# Fitting a nanobody to a TerB family protein

The surface this nanobody covers is mostly helical, a mix of acidic, polar and hydrophobic side chains on a TerB family tellurite resistance protein from Bacteroides. Every structure and binding outcome here comes from computation, not experiment.

The target sequence, possibly one domain of the protein: MATDYSRLMNIINSEKERSRRMMSSLRVEDKIAILQLVCQLRLSADGSMVEERDNCVVDYVLKELGYDTNSDSGAIAGNILWNQATEANPFKAFQIVSELNRDVKNEVRVILLQICKMGGNFMNRVNIAQQIFQRTNIEYYPL

The starting nanobody: EVQLVESGGGLVQAGGSLRLSCVASGIDISIRILAWYRQPPGNERDWVATILSYKTKYADSVKGRFTVSRDNAKNTLYLQMNSLEPEDTATYYCWDRNSKIWGQGTLVTVSS

Co-folded model of the target and the binder:
């Protein structure tokens, strides 16, 4: 018999896959806006080894948006999107994300909170994330 | 037309350092995915490193010894090679993933 743990893991994996399909189907400009919010979270104060952790952040977000950065096509697309995101207007990005549907905004919240956990500067990143949630009308309840 | 021109190769003793350059024309390297490959004598080309706008990746054999960087003002890609070993002897090539264009290569020889 499958264990309760095995059944729970199947549910979790199914929900992750559904979320990736939803996020993958977004317009390119929506993806750029989400990545611009990620640019804001990448700010770091600790000054050591941060670059490697921040690189993992970008790969993680690109994967959640539907880009396999291990493939040639995914790497090229992701590189282009990241360059566009670093040049994007942050106020336009807030507006675009605020107009996304609730399920997408919930996934943006999950992504940004996961980024806060991925390296140093946790408190600084949580503070930045809370400001982003305010400006995009993303629901956030501190634990 | 995309052109990549490597330079900086030469003879160096084991444990030494060398910096290779790859000058690009016809592309803006700041938005390209660029790589270094090497071809040891009598062998296939091996991947060395790749640089994207947000990360750099290295082959396990060169991690901690080699560093890729770029100077956007000079449209130039660099490979800093430290702690060189005889096994690093090869012709080194730069490559633009977007256009699939190779440079002509620069020979590095590491003597014991």

Positions are counted sequentially along each chain, without antibody numbering. Each variant is built on and compared with the reference, the best design so far.

## 1. Positions 53, 55 and 97

The first variant changes S to R at position 53, K to Y at 55 and R to K at 97. Originally, S53 hydrogen-bonds to the target's N79, while K55 and R97 form salt bridges with its D59 and D72.

The trio is predicted to destabilize the complex severely, leaving no reliable pose. Crowding at 53 or the lost charge at 55 could be responsible.

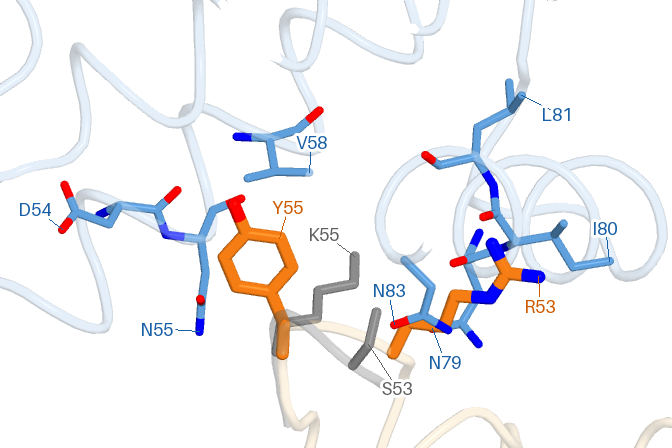
K55Y and S53R overlaid on the earlier pose near target N55, V58 and N79, with old side chains gray, new ones orange and target residues blue. Dashes in these pictures mark polar contacts in a single prediction; a bond that most other predictions lack is treated as absent in the text.

## 2. Position 55

Here the only mutation is K to R at position 55, in CDR2. The lysine rests against the target's N55 and pairs with its D59.

Arginine is predicted to stabilize the complex and enters the reference. It keeps both contacts and reaches the target's E52, while the binder's S53 gains a hydrogen bond to N83. The broad guanidinium group probably suits this acidic patch.

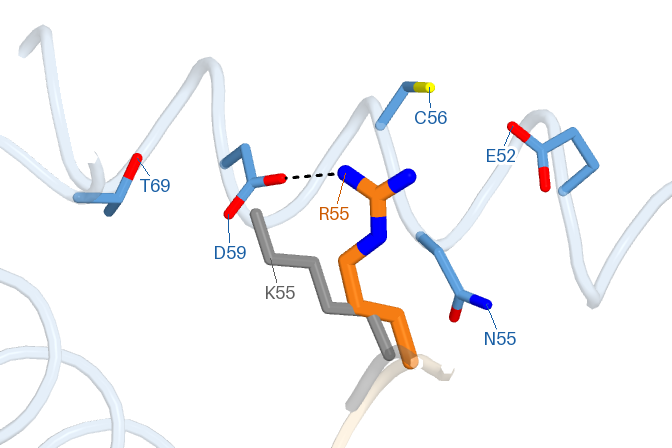
K55R beside target E52, N55 and D59.

## 3. Position 98

In CDR3, N to F at position 98 replaces a side chain lying against the target's I76.

The model predicts a less stable complex. Phenylalanine also meets I76, seemingly a good hydrophobic match, so the contacts leave the loss unexplained.

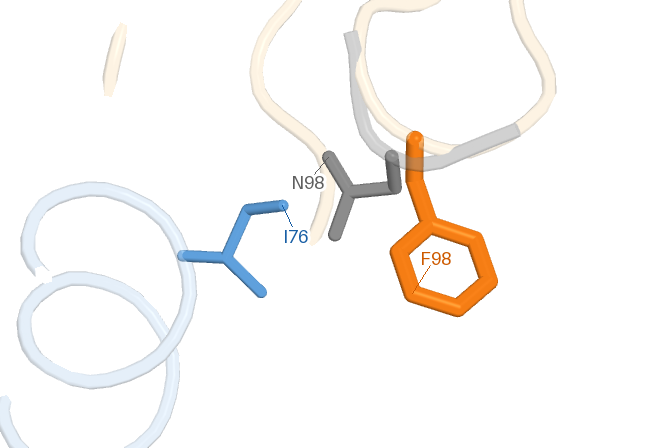
N98F beside target I76.

## 4. Positions 32, 33 and 55

This variant combines R to L at position 32, I to F at 33 and R to T at 55. R32 grazes the target's N79, I33 nestles against A75, I76 and N79, and R55 pairs with E52 and D59.

Predicted destabilization is large, and no dependable pose emerges. Threonine cannot form salt bridges, and phenylalanine may be too bulky for the site.

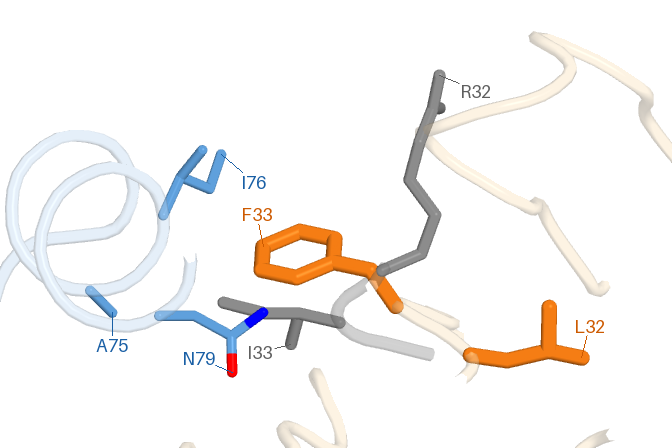
I33F and R32L near target A75, I76 and N79.

## 5. Positions 30, 31 and 55

Next come S to Y at position 30, I to L at 31 and R to G at 55. S30 brushes the target's N83, I31 leans on N83 and bonds to N79 through its backbone, and R55 holds the acidic patch.

Together they are predicted to destabilize the complex. Y30 hydrogen-bonds to the target's N83 and E87, and L31 keeps the old contacts. Glycine gives up the salt bridges, which plausibly outweighs the gains.

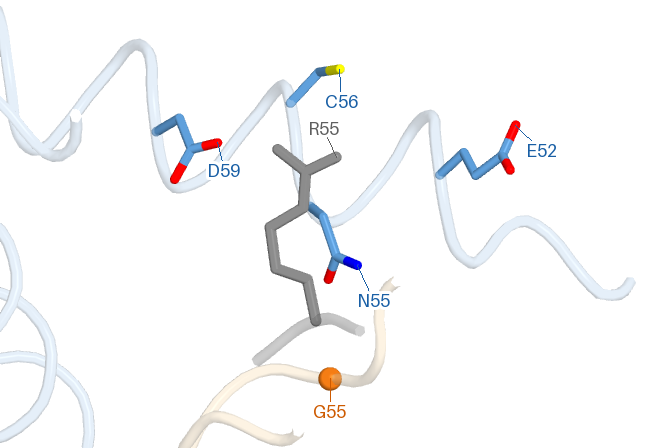
R55G near target E52, N55 and D59.

## 6. Positions 30, 31 and 32

The CDR1 mutations are S to K at position 30, I to D at 31 and R to H at 32. S30 and R32 lightly touch the target's N83 and N79 respectively, and I31 contacts both.

This set is predicted to stabilize the complex and is carried forward. K30 forms a salt bridge with the target's E87 and a backbone hydrogen bond to N83. D31 keeps the backbone bond to N79 and adds a hydrogen bond to N83, which S53 loses, while H32 stays peripheral. Polar partners seem to suit this helix, though no single mutation can take credit.

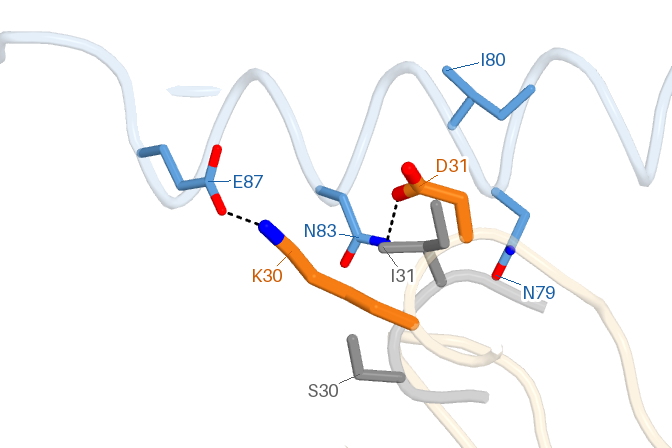
I31D and S30K beside target N79, N83 and E87.

## 7. Positions 55, 97 and 100

This variant makes R to D at position 55, R to Y at 97 and K to N at 100. R55 pairs with the target's D59, and the other two with D72.

The complex is predicted to be far less stable, with no credible pose. Stripping positive charges from an acidic surface, and adding a negative one, is the likely cause.

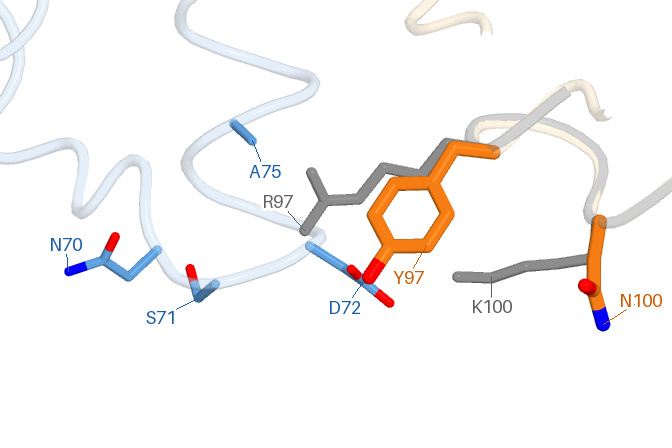
R97Y and K100N overlaid on the earlier pose near target D72 and A75.

## 8. Positions 33, 52 and 54

The mutations are I to Y at position 33, L to I at 52 and Y to Q at 54. I33 sits against the target's A75, I76 and N79, and L52 skims N79. Y54 lies against V58, L62 and W82, hydrogen-bonds to D59, and bonds to R42 through its backbone.

Strong destabilization is predicted, and the binder cannot be placed reliably. Glutamine probably replaces the aromatic ring poorly, and Y33 may crowd the helix.

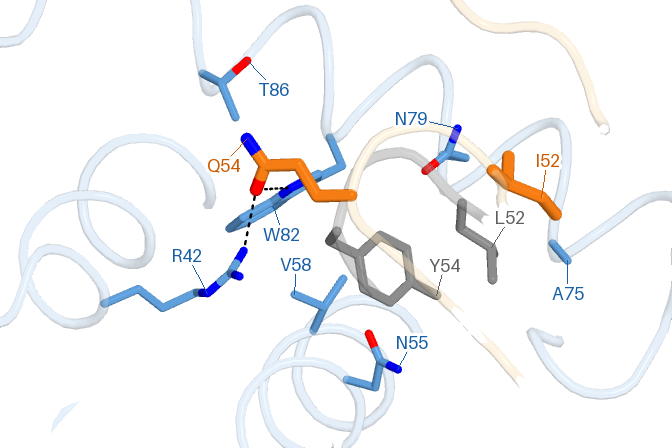
Y54Q and L52I near target R42, V58, N79 and W82.

## 9. Positions 52, 53 and 97

Here L to A at position 52 joins S to R at 53 and R to F at 97. L52 grazes the target's N79, S53 hydrogen-bonds to it, and R97 pairs with D72.

Again the predicted destabilization is large and the pose unresolved. Arginine may not fit serine's space, and phenylalanine cannot complement D72's charge.

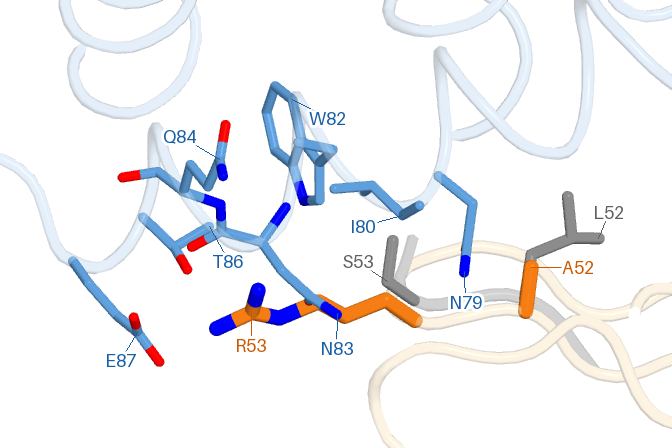
S53R and L52A overlaid on the earlier pose near target N79, W82 and N83.

## 10. Positions 33, 52 and 53

This variant has I to L at position 33, L to F at 52 and S to G at 53. All three original residues contact the target's N79, and I33 also meets A75 and I76.

The combination is predicted to destabilize the complex greatly, without a trustworthy pose. Losing serine's hydroxyl while adding bulk next door may spoil the fit around N79.

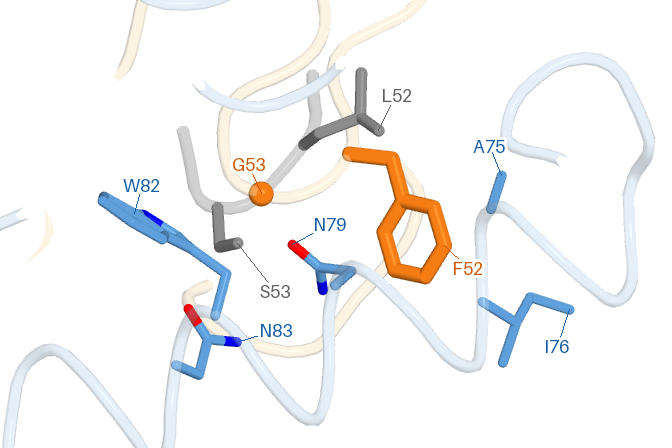
S53G and L52F near target A75, N79 and N83.

## 11. Positions 32, 55 and 97

Now H to Y at position 32 accompanies R to H at both 55 and 97. H32 skims the target's N79, and the arginines pair with D59 and D72.

Predicted stability falls steeply, and no pose is convincing. Histidine, shorter and mostly neutral, likely cannot sustain those salt bridges.

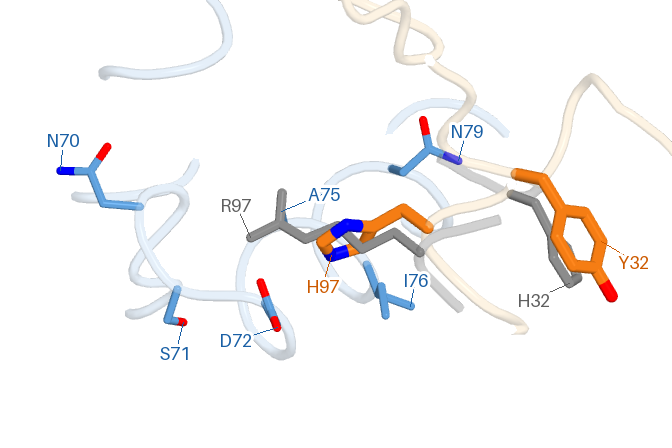
R97H and H32Y near target D72, I76 and N79.

## 12. Positions 33, 52 and 53

The changes are I to L at position 33, L to K at 52 and S to A at 53, all at residues touching the target's N79.

They are predicted to destabilize the complex. L33 retains contact with the target's A75, I76 and N79, and K52 gains a salt bridge to D59. A53 keeps only its backbone bond to N79, so the missing hydroxyl is a reasonable suspect.

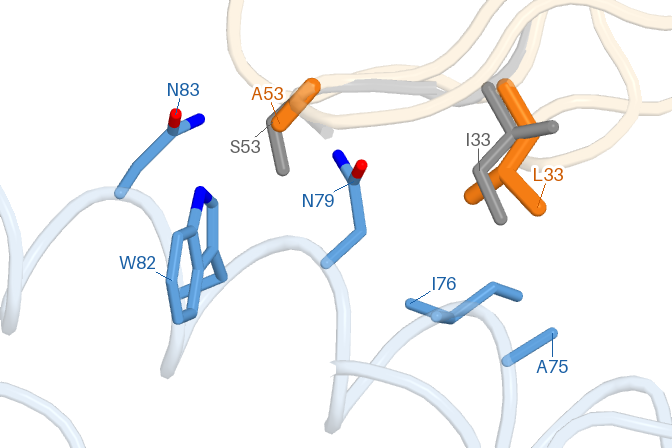
I33L and S53A beside target A75, I76 and N79.

## 13. Position 54

A single mutation, Y to V at position 54, replaces the ring that contacts the target's V58, D59, L62 and W82.

This alone is predicted to destabilize the complex sharply. Valine still meets V58 and W82 and keeps the backbone bond to R42, but loses L62 and the hydrogen bond to D59. The site apparently needs tyrosine's reach, its hydroxyl, or both.

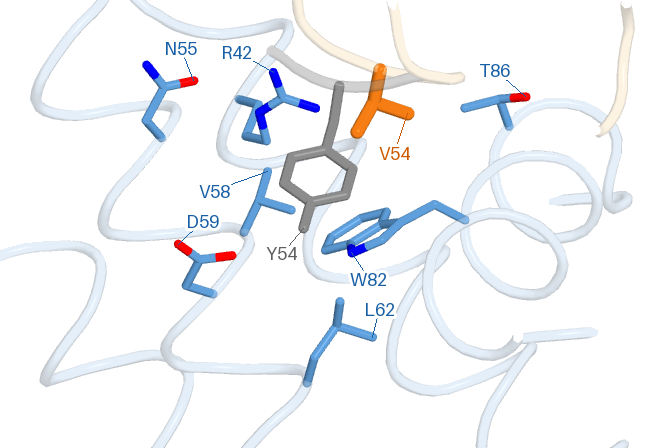
Y54V among target V58, D59, L62 and W82.

## 14. Positions 53, 55 and 97

This variant brings S to A at position 53, R to K at 55 and R to W at 97. The old residues engage the target's N79, D59 and D72, respectively.

A much less stable complex is predicted, and the pose shifts. K55 still pairs with D59 and bonds to the backbone of the target's T69, but A53 lacks the hydroxyl and W97 trades D72 for I76. The binder's K30 loses the target's E87, which now lies near the like-charged D31. Weakened polar anchors may let the binder slide.

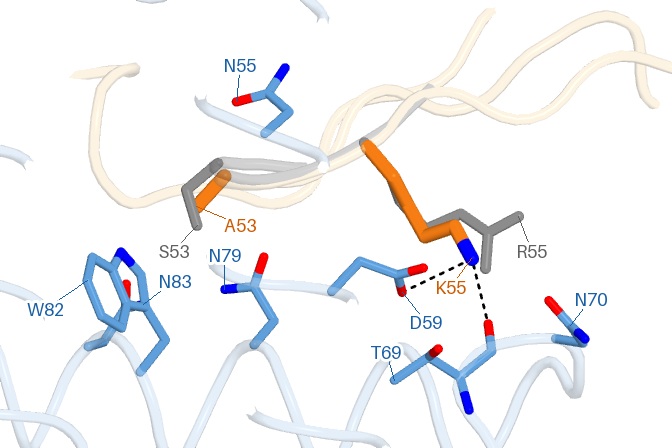
R55K and S53A near target D59, T69 and N79, with the old binder overlaid on the new pose.

## 15. Position 32

H to N at position 32 alters a residue that only brushes the target's N79.

The swap is predicted to destabilize the complex. Asparagine makes the same faint contact, so the interface offers no clear explanation.

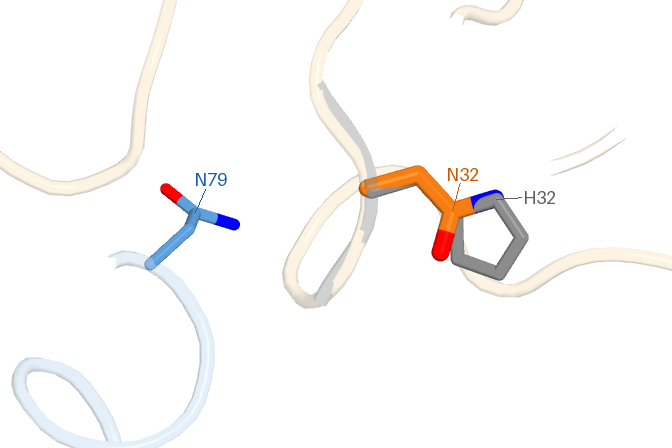
H32N beside target N79.

## 16. Positions 57, 97 and 99

The mutations are K to E at position 57, R to K at 97 and S to T at 99. R97 pairs with the target's D72, while the other two have no persistent target contact.

The set is predicted to stabilize the complex and becomes the reference. K97 keeps the salt bridge and rests on the target's I76, and S53 exchanges a bond to N79's backbone for one to N83. E57 and T99 make no lasting contact. Lysine evidently can serve here, but the source of the gain is not isolated.

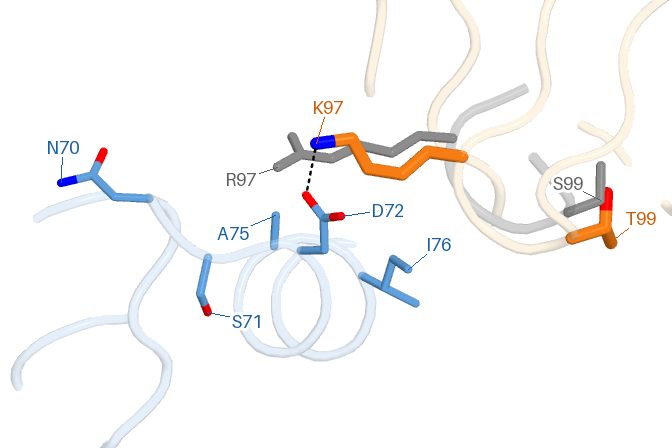
R97K and S99T near target D72, A75 and I76.

## 17. Positions 32, 53 and 54

This variant changes H to T at position 32, S to G at 53 and Y to L at 54. H32 grazes the target's N79, S53 hydrogen-bonds to N79 and N83, and Y54 spans V58, D59, L62 and W82.

Severe destabilization is predicted, with no reliable pose. Removing CDR2's neighboring hydroxyls along with the ring probably costs too much.

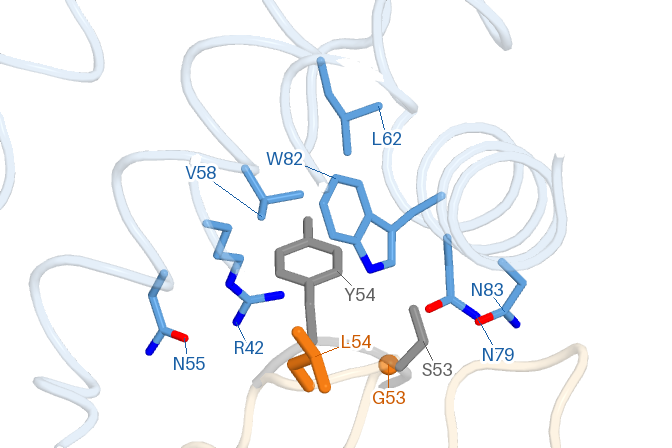
Y54L and S53G overlaid on the earlier pose near target V58, L62, N79 and W82.

## What this target wants

The best design is variant 16, which also carries the mutations of variants 2 and 6. Its complex is predicted to be far more stable than the starting one, with moderate confidence in the modelled interface.

Its sequence: EVQLVESGGGLVQAGGSLRLSCVASGIDIKDHILAWYRQPPGNERDWVATILSYRTEYADSVKGRFTVSRDNAKNTLYLQMNSLEPEDTATYYCWDKNTKIWGQGTLVTVSS

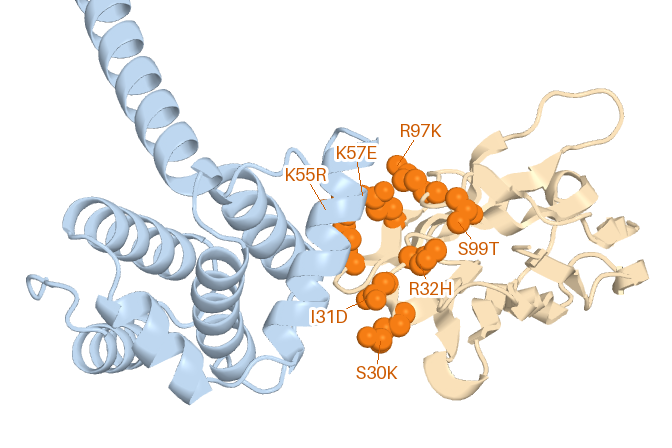
The final complex, with the target pale blue, the binder pale orange and side chains that differ from the start as orange spheres.

The predictions favor tyrosine at binder position 54, against the target's V58, L62 and W82 and bonded to D59. Around it they favor positive side chains facing the target's acids: arginine at 55 for D59, lysines at 97 and 100 for D72, and lysine at 30 for E87. The target's N79 and N83 suit small polar partners, S53 and D31, while the binder's I33 covers A75 and I76.

The predictions disfavor shrinking Y54, putting phenylalanine at 98 or asparagine at 32, each tested alone. From combined mutations, and so less certainly, they also argue against losing the hydroxyl at 53, placing aromatics at 33, or removing the positive charge at 55 or 97.